User: What surface does this minibinder cover on its target, a bacterial low molecular weight phosphotyrosine protein phosphatase?

Target: MAEAKPITSILFVCMGNICRSPSGENVMRKLLEDAGLSDKVRCDSAGTIGYHTGNPPDPRMSAAGRKRGLPMTGSARQVTPQDLDRFDLVLAMDNENFADLERISTPENHHKIKRFCDFCIQYSDTEVPDPYYGGAQGFEHVLDLLEDGCQQIINQIEK

Starting binder: MKKAKITIEEFAEAMKNPADVFEEDGKIYFAFKLGDNYVVFSEEELDEYMRRYDEYLERLGFRHRRRRRI

In silico complex, binder last:
Amino acid sequence: MAEAKPITSILFVCMGNICRSPSGENVMRKLLEDAGLSDKVRCDSAGTIGYHTGNPPDPRMSAAGRKRGLPMTGSARQVTPQDLDRFDLVLAMDNENFADLERISTPENHHKIKRFCDFCIQYSDTEVPDPYYGGAQGFEHVLDLLEDGCQQIINQIEK
Amino acid sequence: MKKAKITIEEFAEAMKNPADVFEEDGKIYFAFKLGDNYVVFSEEELDEYMRRYDEYLERLGFRHRRRRRI
């Protein structure tokens, strides 16, 4: 029976890297700090497009995150094929992100790509929805999903 | 105070910096530094400028089938 490799690096991926994926990175980083795992697991985020390269997280998303005590830091960038080699776990926010990641994957690294919502247990959502279309309530829902799934990922790492 | 009107090019420059967020009369506002001044948006105004910003980036050559985000 093969032993699973430990996860020590996690990449969050959405389309623009200004809402969902930087929020996931910020939630995970805070939860890793709270769990005493910051020196063992690193995380980052990227987008499937480069529109917002260099920009901080969306100001509306940042406002929601900061109310929860998240620093909401980040500088947007586009995901590269090399990211799939560099990271142990690559988390797609939605099915379109998943398909985009598959297009740059290889047979050797394709298995690293997972849908974020497959980790969630408190919510039955299958995708972290793009808050661009959901108004102010959309940002809160994104954070709810991210807090659920990120805690479950950490629980798996700690075992 | 009346809402600011700026070009989409000015908005693109402002987006390079984090916004300050404040609340007035139960509504949330976003203040962006632009040069030595600030421009202020309601949530609704910011949503509209974000749509225009995505279109602006598309015109500059960031074209593909699905380009909206978040």

Advisor: The site spans a helix carrying target Pro59, Arg60 and Ala63, and loops carrying Tyr51, His52, Tyr132 and Tyr133. All structures and outcomes here are computed estimates, not measurements.

User: Each round mutates the best binder so far, the reference. Is binding impaired by p.Met50Leu?

Advisor: No, it's predicted to be preserved. Neither version of this second-helix residue yields a reliable pose, so contacts explain nothing. Met50 stays.

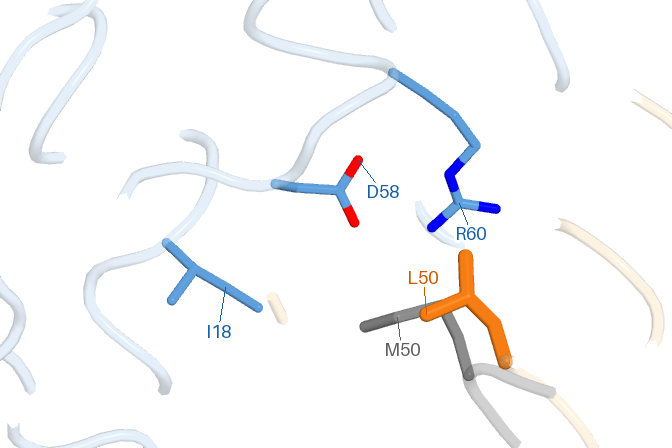
Binder p.Met50Leu near target Asp58 and Arg60, with the old side chain gray, the new orange and target residues blue. Throughout, dashed lines are the polar contacts of just the one model drawn; a bond that most other predictions lack is treated as absent in the text.

User: Does p.Ile70Phe strengthen the binder's hold?

Advisor: Yes, predicted binding strengthens greatly, making this the reference. A defined pose emerges: terminal Phe70 packs against target His52 and Tyr132, while its backbone hydrogen-bonds to target Arg20 and Asp130. Its ring probably suits those aromatic neighbors.

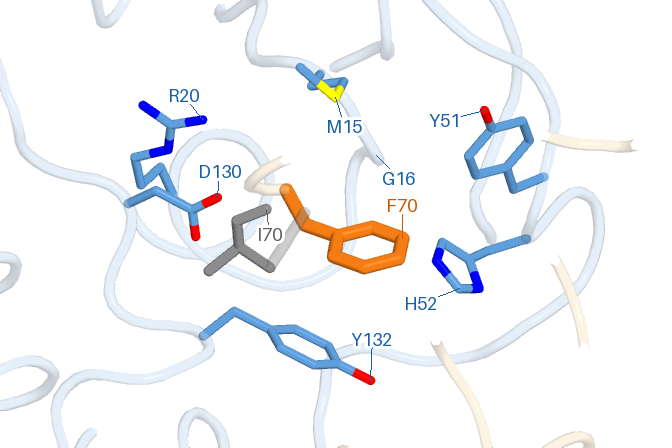
p.Ile70Phe with target Arg20, His52, Asp130 and Tyr132.

User: Would p.Arg63Ile with p.Arg68Pro be a step backward?

Advisor: Yes, modelled binding worsens sharply. In the binder's tail, position 63 trades a graze of target Tyr51 for one of Ile49, and position 68 stops brushing target Met15. Although binder Tyr53 gains target Tyr51, branching and proline may constrain the tail unfavorably.

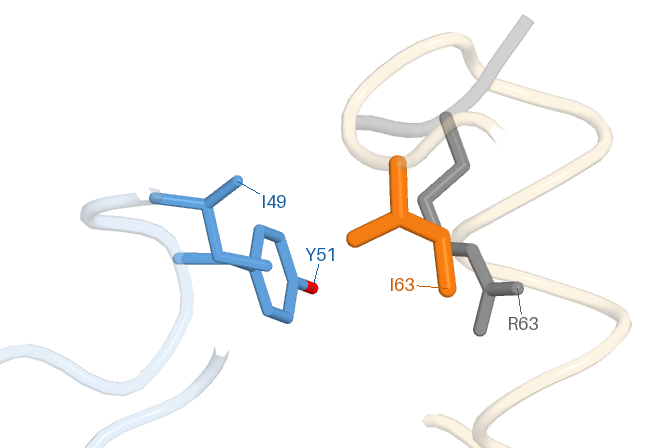
p.Arg63Ile with target Ile49 and Tyr51.

User: Would the variant with p.Asn17His and p.Arg68Lys bind better or worse?

Advisor: Neither; it's predicted about the same, and isn't kept. Loop position 17 still skims target Pro56. Lys68 loses the faint touch on target Met15, which therefore seems dispensable.

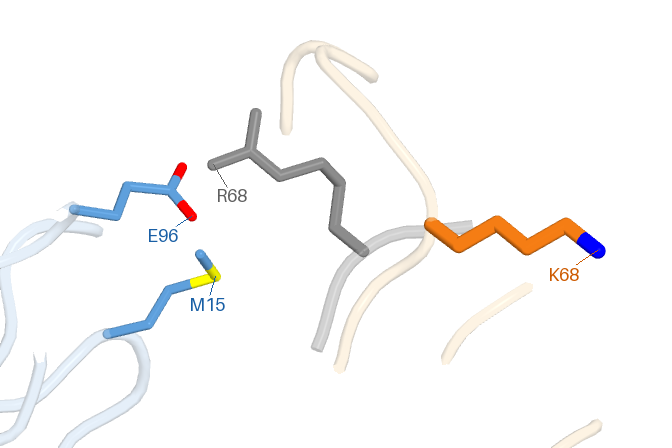
p.Arg68Lys with target Met15 and Glu96.

User: Would p.Lys16Phe with p.Pro18Phe strengthen the grip?

Advisor: No, the predicted grip weakens greatly. Phe16, in the first helix, packs on target Asn55 and Pro56, which lysine only grazed. Loop position 18 leaves target Pro56 for Pro59, Ser62 and Arg66. Binder Tyr53 loses its packing on target His52, so the bulky rings may shift the binder.

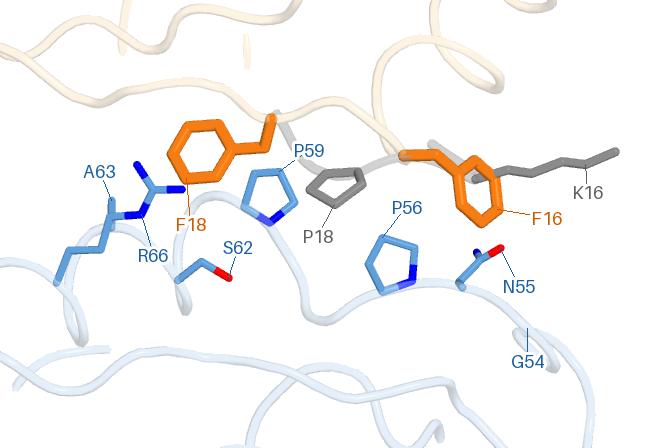
p.Lys16Phe and p.Pro18Phe with target Asn55, Pro56, Pro59, Ser62 and Arg66.

User: Would p.Lys3Pro leave it binding any differently?

Advisor: No, essentially no differently in the predictions. Neither residue in this N-terminal loop makes lasting target contact. Lys3 stays.

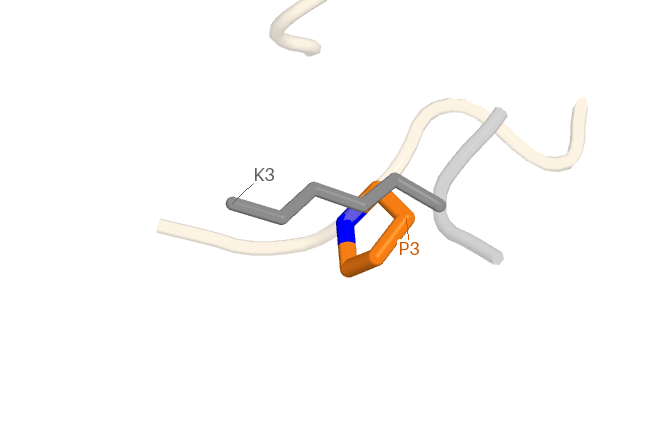
p.Lys3Pro, with no target residue close enough to draw.

User: Is binding impaired by p.Val21Ile?

Advisor: Not at all; predicted binding is enhanced, and this becomes the reference. On the first strand, valine packed only on target Ala63, whereas isoleucine also reaches Ser62 and Arg66. The extra carbon plausibly fills space against the target helix.

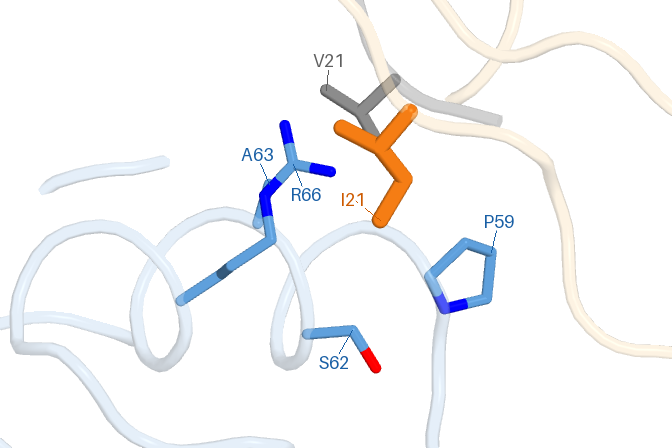
p.Val21Ile with target Ser62, Ala63 and Arg66.

User: Does p.Lys5Asp with p.Arg68Pro strengthen the hold?

Advisor: No, computed binding gets much weaker. Loop position 5 has no stable contact either way. Pro68 again abandons target Met15, and binder Arg51 loses target Tyr133. Since lysine was tolerated at 68, proline's rigid backbone is a suspect, though never tested alone.

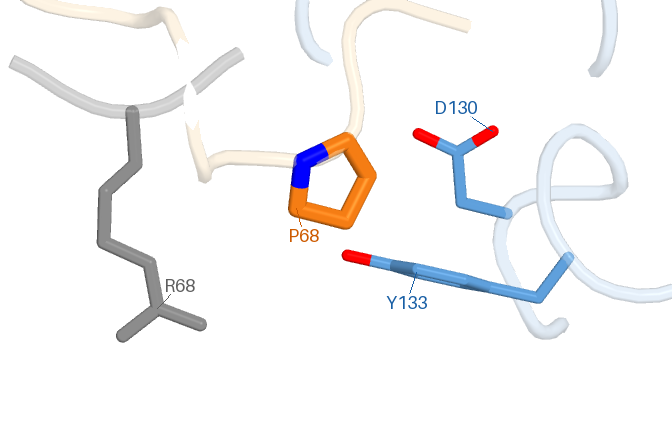
p.Arg68Pro near target Asp130 and Tyr133, with the old binder laid onto the new pose.

User: Would p.Met15Leu with p.Leu46Met be a step backward?

Advisor: No, a predicted step forward, and both join the reference. These helical residues keep their partners: target Pro59 for position 15, target Pro59 and Arg60 for 46. Binder Ala19 newly meets target Pro59, suggesting a snugger nonpolar fit, though neither mutation earns separate credit.

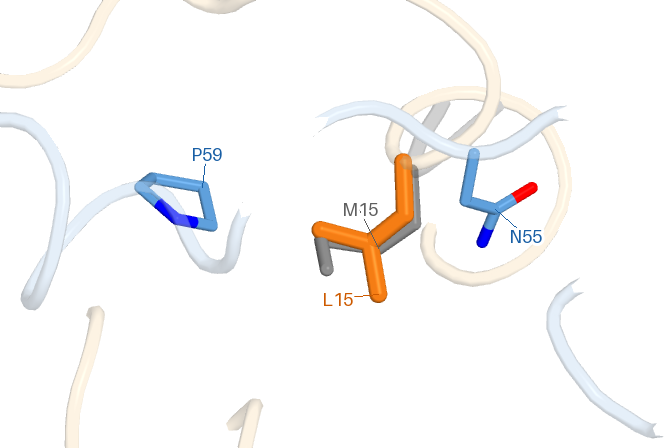
p.Met15Leu with target Asn55 and Pro59.

User: Would p.Ile21Gln with p.Arg63Ile bind better or worse?

Advisor: Far worse than the reference, by prediction. Gln21 keeps target Ala63, but trades packing on Ser62 and Arg66 for a hydrogen bond to the latter. Position 63 gives up packing on target Tyr51 to graze Ile49, while binder Tyr53 picks up Tyr51. Lost nonpolar packing may hurt, but either mutation could be responsible.

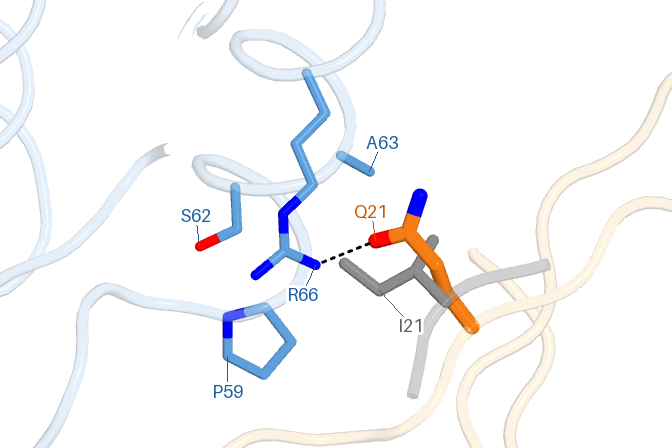
p.Ile21Gln with target Ser62, Ala63 and Arg66.

User: Would p.Pro18Ile with p.Arg51Leu strengthen the grip?

Advisor: No, they weaken the modelled grip. Position 18 still rests on target Pro56, and second-helix position 51 on target Tyr133, so contacts don't explain it. Losing proline's stiffness or arginine's charge might.

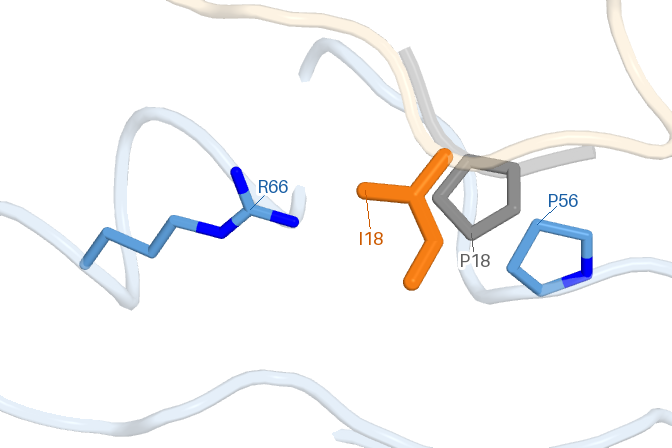
p.Pro18Ile with target Pro56 and Arg66.

User: Would p.Lys16Gly leave it binding any differently?

Advisor: Yes, more weakly in the model. Glycine skims target Gly54, Asn55 and Pro56 as lysine did, but binder Ile28 loses target Ala63. Glycine may loosen the first helix and unsettle packing nearby.

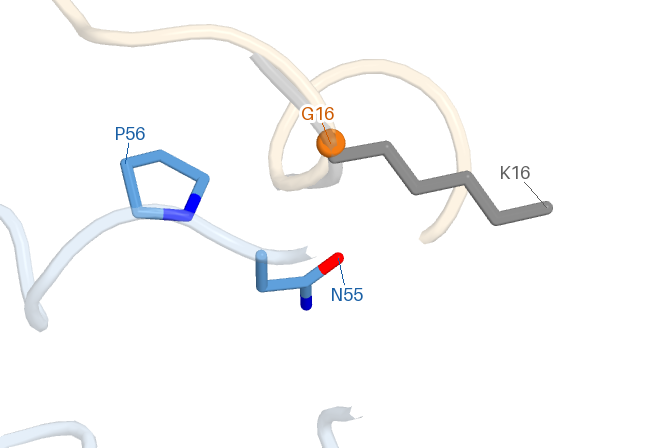
p.Lys16Gly with target Asn55 and Pro56.

User: Is binding impaired by p.Leu15Met with p.Phe32Ile?

Advisor: Yes, predicted binding is impaired. The restored Met15 keeps target Pro59, but second-strand position 32 loses it. Aromatic rings pack well against proline, and isoleucine probably falls short, although the reversion may contribute.

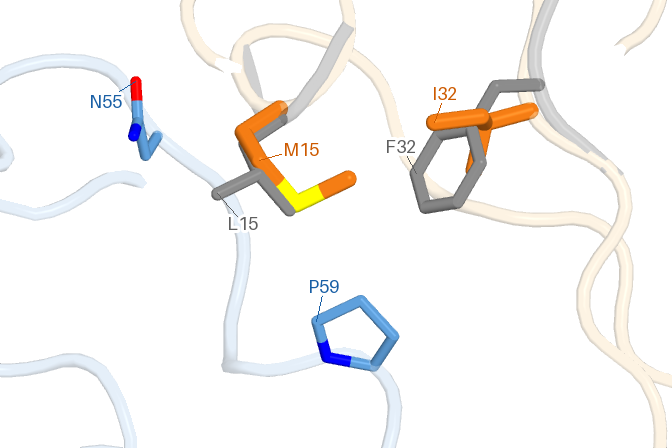
p.Leu15Met and p.Phe32Ile with target Asn55 and Pro59.

User: Does p.Leu15His with p.Lys16Ser strengthen the hold?

Advisor: No, computed binding gets weaker. Both positions keep their contacts, but binder Ala19 and Ile28 lose target Pro59 and Ala63 respectively. Binder Met50 gains target Pro59, and binder Tyr53 moves its hydrogen bond from target His52 to Asn55. Polar histidine may suit this nonpolar patch poorly, or serine may loosen the helix.

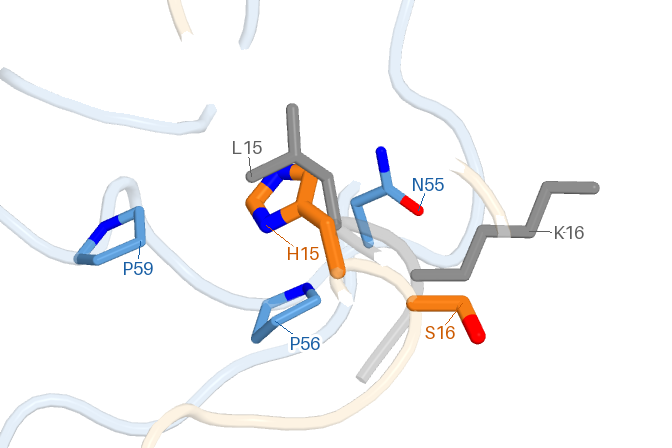
p.Leu15His and p.Lys16Ser with target Asn55, Pro56 and Pro59.

User: Would p.Met46Val with p.Tyr53His be a step backward?

Advisor: Yes, predicted binding worsens. Val46 keeps target Arg60 but misses Pro59. On the same helix, Tyr53 packed against and hydrogen-bonded to target His52; histidine only brushes it and Tyr132. Binder Ala19 and Ile28 lose their contacts too. Both replacements may be too short.

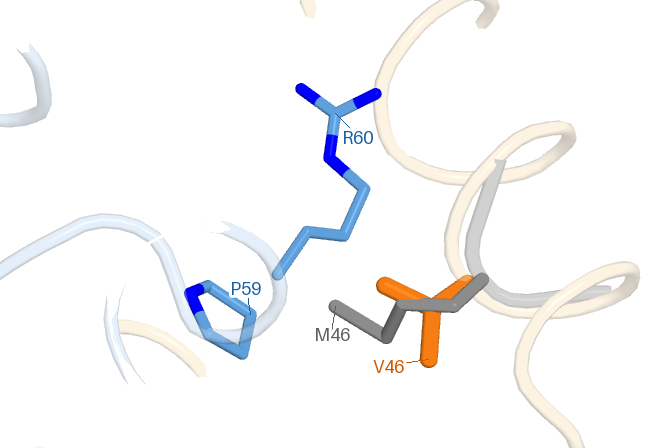
p.Met46Val with target Pro59 and Arg60.

User: Would p.Phe62Tyr bind better or worse?

Advisor: Neither; about the same in the predictions, so Phe62 stays. This tail position loses its backbone hydrogen bond to target Tyr51 but still packs there, which either ring can apparently manage.

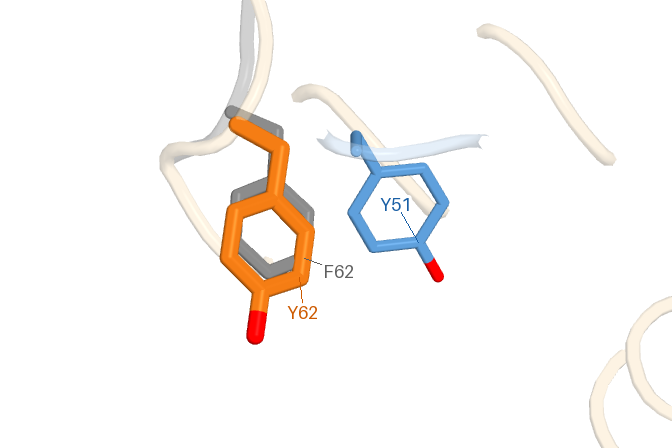
p.Phe62Tyr with target Tyr51.

User: Would p.Arg63Ala strengthen the grip?

Advisor: No, predicted binding stays roughly where it was, and Arg63 remains. Alanine still packs on target Tyr51 and adds a backbone hydrogen bond to it. Arginine thus seems unnecessary, so any harm from isoleucine earlier would more likely reflect its shape than lost charge.

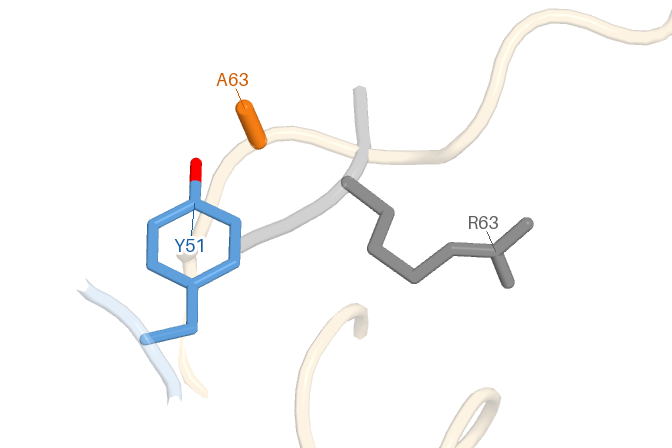
p.Arg63Ala with target Tyr51.

User: Which design comes out best, and what does this target want?

Advisor: The best carries p.Met15Leu, p.Val21Ile, p.Leu46Met and p.Ile70Phe. It has a confidently modelled interface and far better predicted binding than the start.

Final binder: MKKAKITIEEFAEALKNPADIFEEDGKIYFAFKLGDNYVVFSEEEMDEYMRRYDEYLERLGFRHRRRRRF

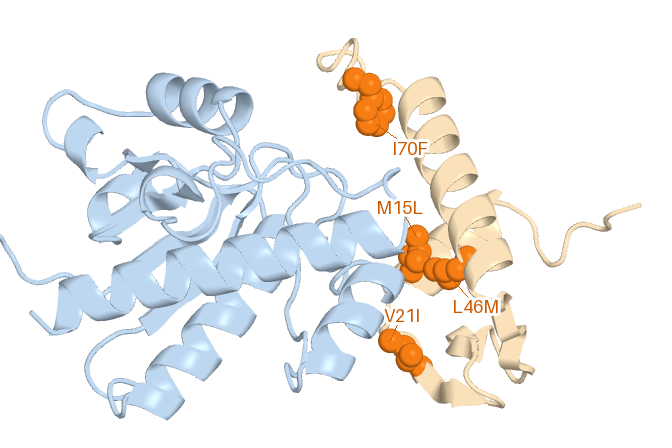
The final complex, target pale blue and binder pale orange, with side chains changed from the start as orange spheres.

The predictions favor nonpolar cover for the target helix. Binder Leu15, Ala19, Phe30, Phe32 and Met46 surround target Pro59, while binder Ile21 and Ile28 cover target Ala63. Beside these, binder Pro18 rests on target Pro56.

They also favor aromatic partners for the target's ring-bearing loops: binder Tyr53 on target His52, binder Phe62 (or tyrosine) on target Tyr51, and binder Phe70, which ends up on target Tyr133. Binder Met50, Arg51 and Asp54 add packing around target Tyr132 and Tyr133. Two salt bridges, untested by mutation, pair binder Asp47 with target Arg60 and binder Arg66 with target Asp130.

They disfavor glycine at binder position 16. With less certainty, because these mutations came in pairs, they argue against proline at 68, isoleucine at 63, replacing Pro18, polar residues at 15 or 21, and smaller side chains at 32, 46 or 53.